This site on a Bacilli N-acetyltransferase domain-containing protein poses a mixed chemical problem: aromatic and aliphatic side chains that favor burial sit among charged and polar groups that need partners. All structures and binding outcomes here come from computer prediction, not experiment.

Target: MKIRNATEQDAPGIARVHVDSWRAAYKEILPSEFLACISYEKRTTLWENNIADKTNYIVVSETDDGYITGFGTASKRATNTVANSGDLTSIYLLDEYHGQGIGKLLMKKLFFHFKKLDYQKVFVEVLEDNQTRFFYEYYGAQLIEKVQLQFGDTVVNELIYEWSNIDAVLKKL

Starting binder: MRRLTREEREALKEAVRGILEDFFPVPSDESLRRYVERLIRFARARGLDSLEEIHDFAMKVAYEIARDGRLSLYRV

Folding the sequences together gives this model.
Amino acid sequence: MKIRNATEQDAPGIARVHVDSWRAAYKEILPSEFLACISYEKRTTLWENNIADKTNYIVVSETDDGYITGFGTASKRATNTVANSGDLTSIYLLDEYHGQGIGKLLMKKLFFHFKKLDYQKVFVEVLEDNQTRFFYEYYGAQLIEKVQLQFGDTVVNELIYEWSNIDAVLKKL
Amino acid sequence: MRRLTREEREALKEAVRGILEDFFPVPSDESLRRYVERLIRFARARGLDSLEEIHDFAMKVAYEIARDGRLSLYRV
């Protein structure tokens, strides 16, 4: 398993991981019609654009035969007004590749990038019912906000986490 | 600080919808209007006052929502 920077040719593999991981993670959290709208083709075009935008830092996990199994993205969101801070904007891994330390390797690449930029804080968002929040908590993320989201008649909570000690995260990774 | 007209706000809402509808079930017009009003307030708090500046900010945010699979669009 290799972790490397994404290239434009990775857009289909990243899109596949994004769609498949969303379906797996949200199937019992969000309405089924929400998940049915997802298109591999439209997501591939989206990820072509995301990779071309050099303000994004995007890494992939890849098998020896070139199969994309996961990805992670670091950026600074336009809505993030906190000085010297960034955003962990995505981290996804195909279900069959969980429990092999791949998420840790992706996380390490993202946090080295934040460190290189000398950021003091990193933010991440996650649905309360998404088990990924425990992964963030394990690496020292602290909950700073909870907001309600509404999908028709379904109400869920979204959690906003902060890391304020990047070196501590890297030491644990 | 220039107030946006109703027509300008509606055009902005439709531009945001145009980016998002390929990736998410589109919320009601009312929900999108509320979301756009939040974007306008965010842009102005950052010193973006012209229609062009607010539009560019809103399009950037909509694109980031699609990029990240971000669900803040649905915040109540």

## Trial 1: Positions 23, 63, 64

The binder swaps are F to L at position 23, Y to H at 63 and E to V at 64. F23 rests against target K42, R43 and L46, Y63 hydrogen-bonds to N50, and E64 to the A78 backbone. Carrying these, the binder is predicted to be severely impaired. No reliable pose emerges, so the cause stays open.

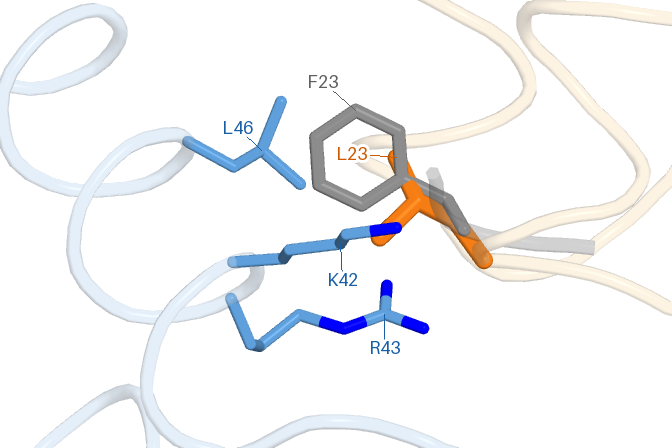
F to L at position 23 near target K42, R43 and L46, with old side chains gray, new orange and target residues blue. Here and below, any dashes link polar atoms that lie close in one sampled model; only those that persist from model to model count as bonds in the text.

## Trial 2: Positions 25, 69

Next come P to M at position 25, which contacts target F34 and C37, and G to W at 69, which grazes H18 and W22. Predicted affinity drops steeply. The binder cannot be placed confidently; losing proline's rigidity or glycine's compactness may disrupt these loops.

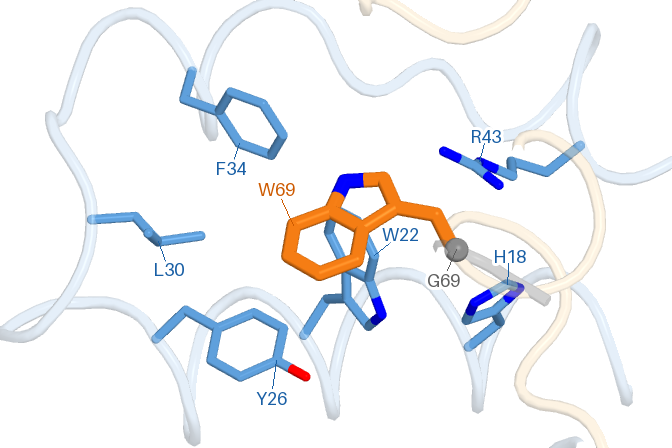
G to W at position 69, overlaid on the earlier pose, near target H18 and W22.

## Trial 3: Positions 46, 76

The swaps are R to Q at position 46, which contacts target T81 and the A78 backbone, and V to E at 76, beside Q148 and Q150. Relative to the running best, this probably binds better, the prediction says, and both swaps carry forward. Q46 retains T81, while E76 keeps Q150 and a backbone hydrogen bond to Q148. No new contact explains the gain.

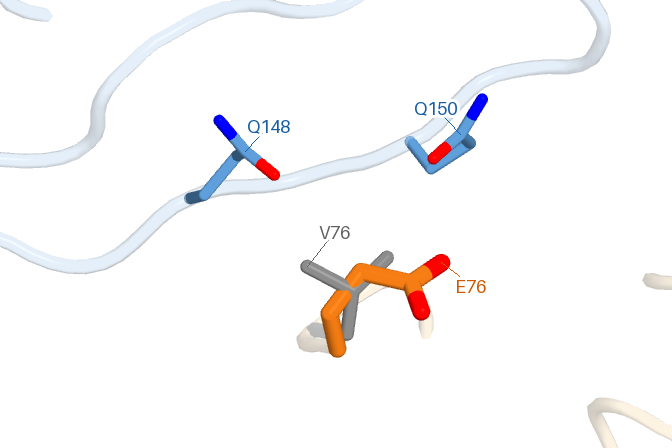
V to E at position 76, with target Q148 and Q150.

## Trial 4: Positions 22, 46, 75

This trial takes D to R at position 22, Q to N at 46 and R to F at 75. D22 forms a salt bridge with target K42, Q46 touches T81, and R75 touches V147. The modelled binder is impaired. R22 bonds to K42 only through backbone, N46 hardly reaches T81, and F75 finds no lasting partner. Putting a positive charge beside lysine plausibly contributes.

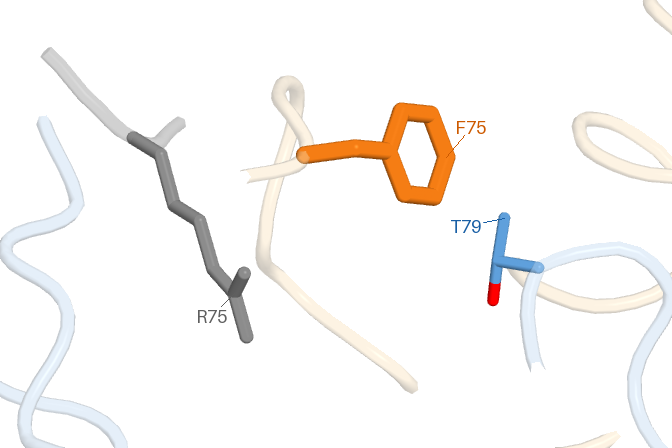
R to F at position 75, with the old binder overlaid on the new pose, near target T79.

## Trial 5: Positions 46, 64, 74

The swaps are Q to M at position 46 (against target T81), E to Q at 64 (against R77 and A78) and Y to H at 74 (against F34 and F151, backbone-paired with Q150). Computed affinity falls sharply. The binder shifts, and H74 moves to target N80, D87 and F123. M46 and Q64 keep similar contacts, so a lost aromatic anchor is one possible explanation.

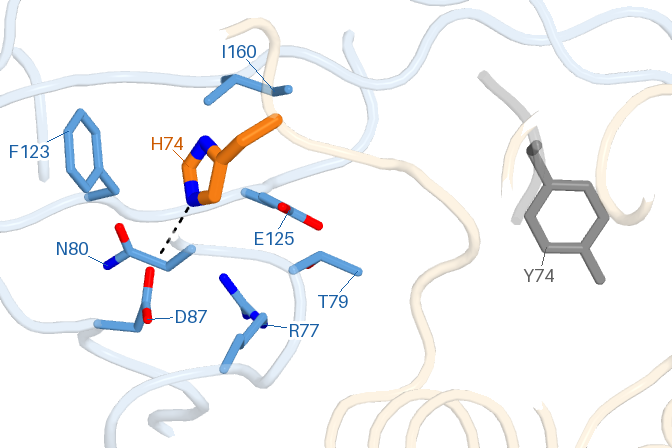
Y to H at position 74, with the old binder overlaid on the new pose, near target N80, D87 and F123.

## Trial 6: Positions 46, 64, 67

Here it is Q to K at position 46, E to R at 64 and R to W at 67. Q46 touches target T81, E64 lies against R77, and R67 hydrogen-bonds to N56. Relative to the running best, expect much weaker binding. There is no trustworthy pose, though R64 could repel target R77.

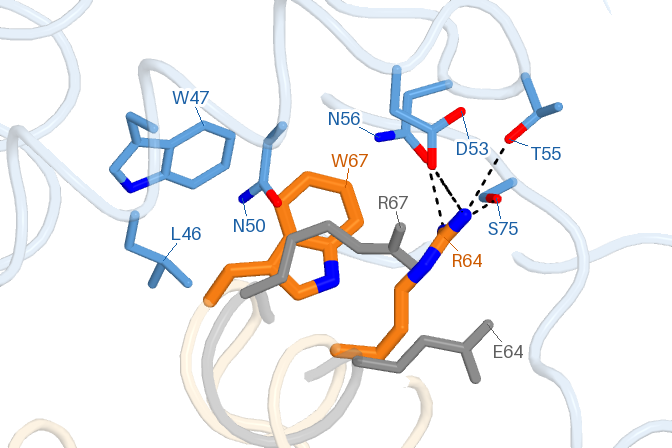
R to W at position 67 and E to R at 64, with target W47, N50 and N56.

## Trial 7: Positions 60, 64, 68

The swaps are K to Y at position 60, E to K at 64 and D to W at 68. K60 brushes target A78, while both acids meet R77, D68 through a salt bridge. With these, predicted binding is badly impaired. No pose is convincing, but removing both acids likely leaves R77 poorly compensated.

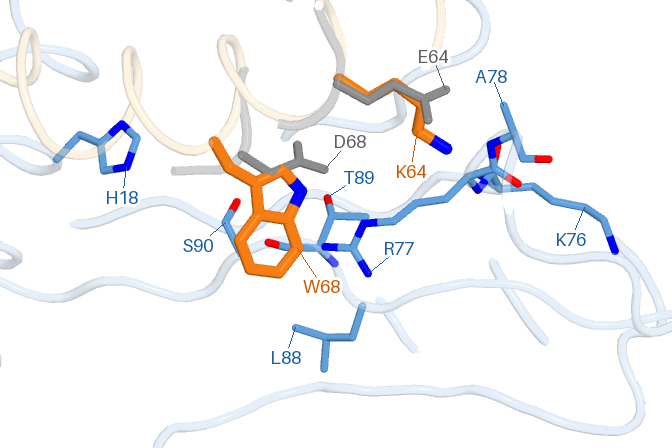
D to W at position 68 and E to K at 64, overlaid on the earlier pose, near target R77 and T89.

## Trial 8: Positions 24, 66, 74

Next are F to K at position 24, A to T at 66 and Y to F at 74. F24 contacts target W22 and F34, A66 contacts L46 and backbone-bonds to R43, and Y74 meets F34, F151 and Q150. Predicted affinity is far lower. K24 scarcely reaches its aromatic neighbors, T66 loses the R43 bond, and F74 moves to T79. Lysine probably suits this greasy patch poorly.

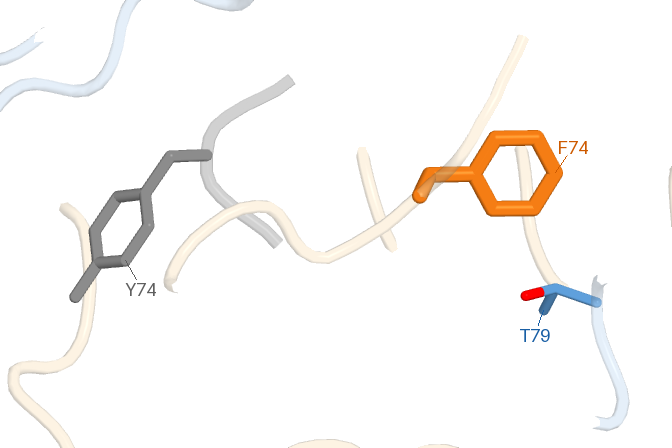
Y to F at position 74, with the old binder overlaid on the new pose, near target T79.

## Trial 9: Positions 15, 42, 58

The swaps are A to V at position 15, F to L at 42 and A to L at 58. Of these, only F42 steadily touches the target, at T79 and T81. Relative to the running best, binding is predicted to improve, and all three carry forward. L42 keeps T79, and binder R67 gains target W47. V15 and L58 stay off the interface and might improve packing between the binder's helices.

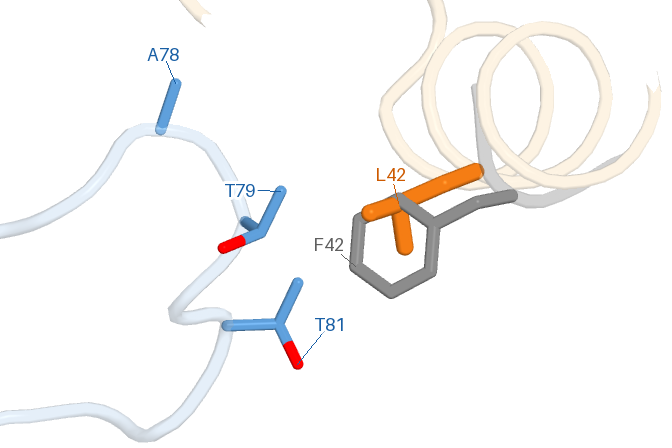
F to L at position 42, with target A78, T79 and T81.

## Trial 10: Positions 23, 35, 66

This trial takes F to Y at position 23, Y to Q at 35 and A to P at 66. F23 and A66 contact target L46 and backbone-bond to R43; Y35 has no regular target partner. The resulting binder is computed to bind less well. Both R43 bonds disappear, although L46 packing survives. Proline may distort the third helix.

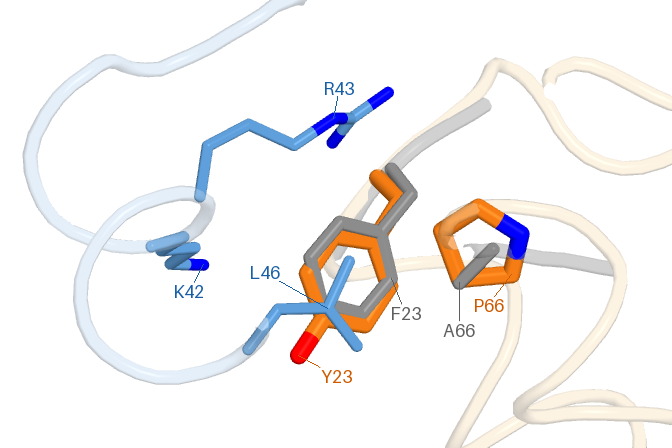
F to Y at position 23 and A to P at 66, with target K42, R43 and L46.

## Trial 11: Positions 42, 75

The swaps are L to H at position 42, against target T79, and R to I at 75, which touches V147 and forms a salt bridge with E145. Modelled affinity goes down. H42 gains a hydrogen bond to the T79 backbone, but the pose shifts, I75 moves to N80, and binder F24 leaves target F34. The new bond seemingly cannot offset that rearrangement.

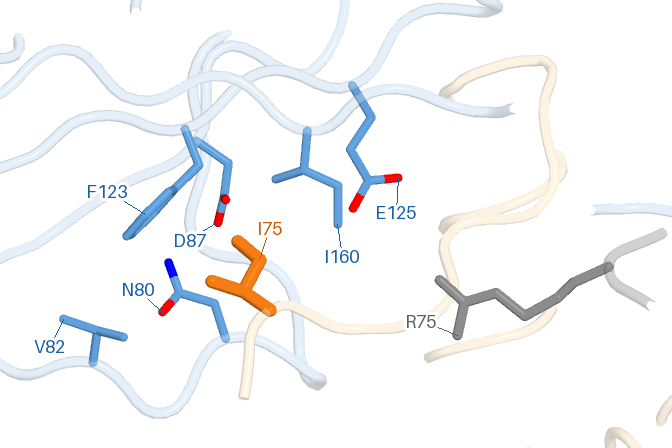
R to I at position 75, with the old binder overlaid on the new pose, near target N80.

## Trial 12: Positions 64, 71

Here it is E to V at position 64, beside target R77 and A78, and L to M at 71, among W22, L30, L127 and F151. Relative to the running best, the prediction is much poorer binding. No dependable pose results. Every swap at 64 so far accompanies a large loss, suggesting the acid matters, though it never changes alone.

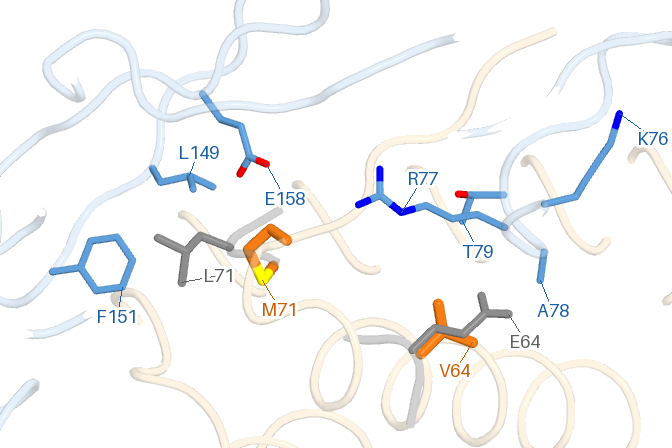
L to M at position 71 and E to V at 64, with target R77, A78 and F151.

## Trial 13: Positions 23, 39, 42

The swaps are F to Y at position 23, L to Y at 39 and L to F at 42. F23 meets target K42, R43 and L46; L39 skims T79, and L42 rests on it. Carrying these, the binder is predicted to be impaired. Y23 preserves its contacts and both other rings touch T79, but binder R70 loses its T79 hydrogen bond and Q46 leaves T81. The rings may crowd this target loop.

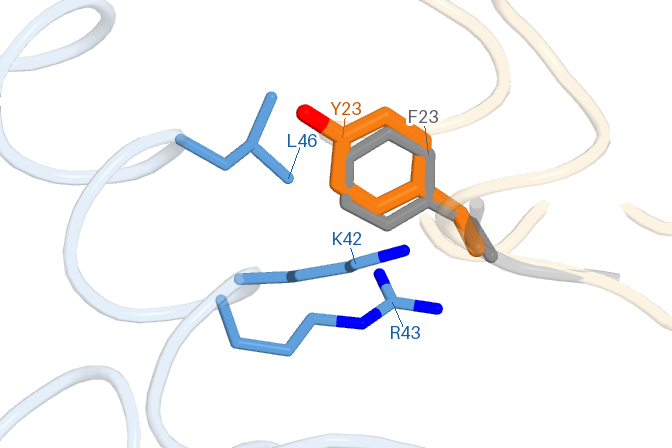
F to Y at position 23, with target K42, R43 and L46.

## Trial 14: Positions 67, 69

Next are R to W at position 67, which contacts target W47, N50 and T89 and hydrogen-bonds to N56 and S75, and G to I at 69, just brushing W22. Computed affinity plunges. W67 packs more widely and I69 reaches W22, Y26 and L127, but those hydrogen bonds vanish. Added bulk apparently cannot replace polar pairing or glycine's backbone freedom.

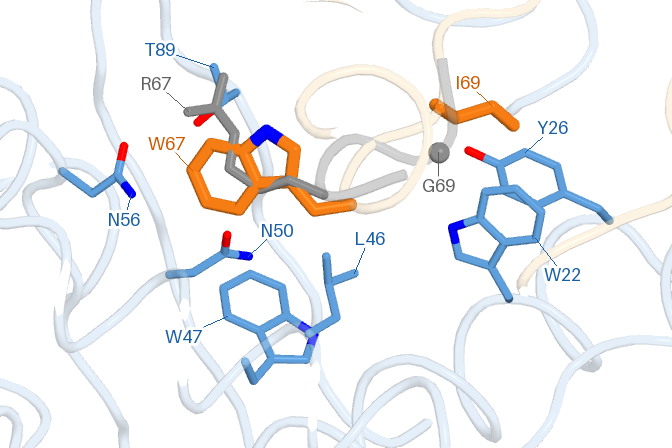
R to W at position 67 and G to I at 69, with target W22, W47 and N56.

## Trial 15: Positions 75, 76

The swaps are R to L at position 75, which meets target E145 and V147, and E to N at 76, against Q150. Relative to the running best, predicted binding is about the same, so neither is kept. L75 trades the salt bridge for packing on L149, and N76 hydrogen-bonds to Q148 and Q150. Gains and losses may cancel.

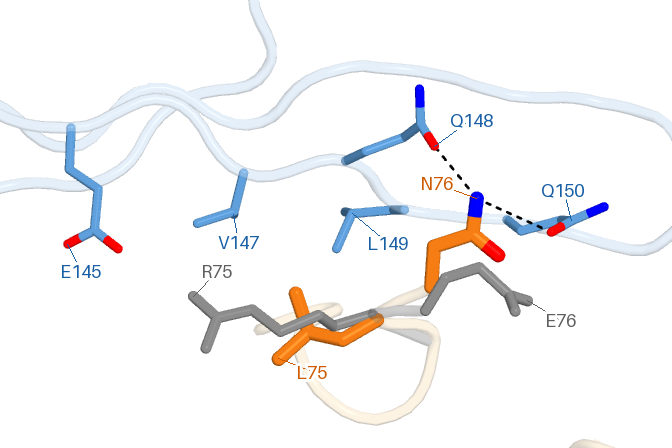
R to L at position 75 and E to N at 76, with target E145, V147 and Q148 to Q150.

## What this target wants

The overall best is the trial 9 design, carrying V15, L42, Q46, L58 and E76. It is predicted to bind far better than the start, with a confidently modelled interface.

Final binder: MRRLTREEREALKEVVRGILEDFFPVPSDESLRRYVERLIRLARAQGLDSLEEIHDFLMKVAYEIARDGRLSLYRE

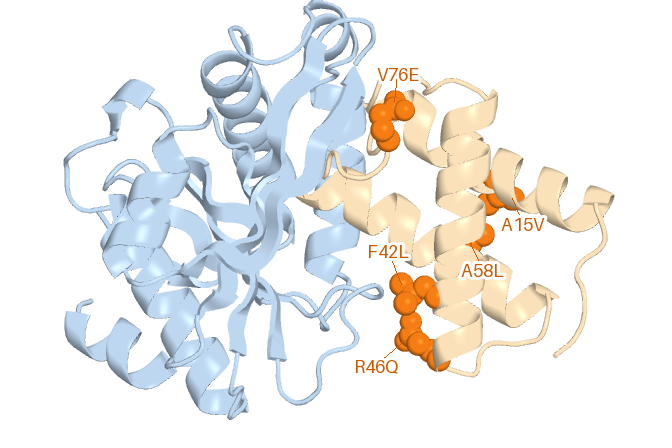
The final complex, target pale blue and binder pale orange, with changed side chains as orange spheres.

Because swaps come in groups, individual preferences remain inferences. The predictions favor hydrophobic binder residues F24, P25, L71 and Y74 against the target patch around W22, F34 and F151, plus F23 against L46. They favor acids at binder 22, facing target K42, and at 64 and 68, facing R77. Binder R67 supplies hydrogen bonds to target N56 and S75, and R70 pairs with E125.

They also favor keeping binder A66 and G69 small, with L42 and Q46 beside target T79 and T81. The binder's tail has some latitude, accepting either R75 with E76 or L75 with N76. Avoid removing the acids, putting charge into the aromatic patch, or adding bulk at the expense of hydrogen bonds.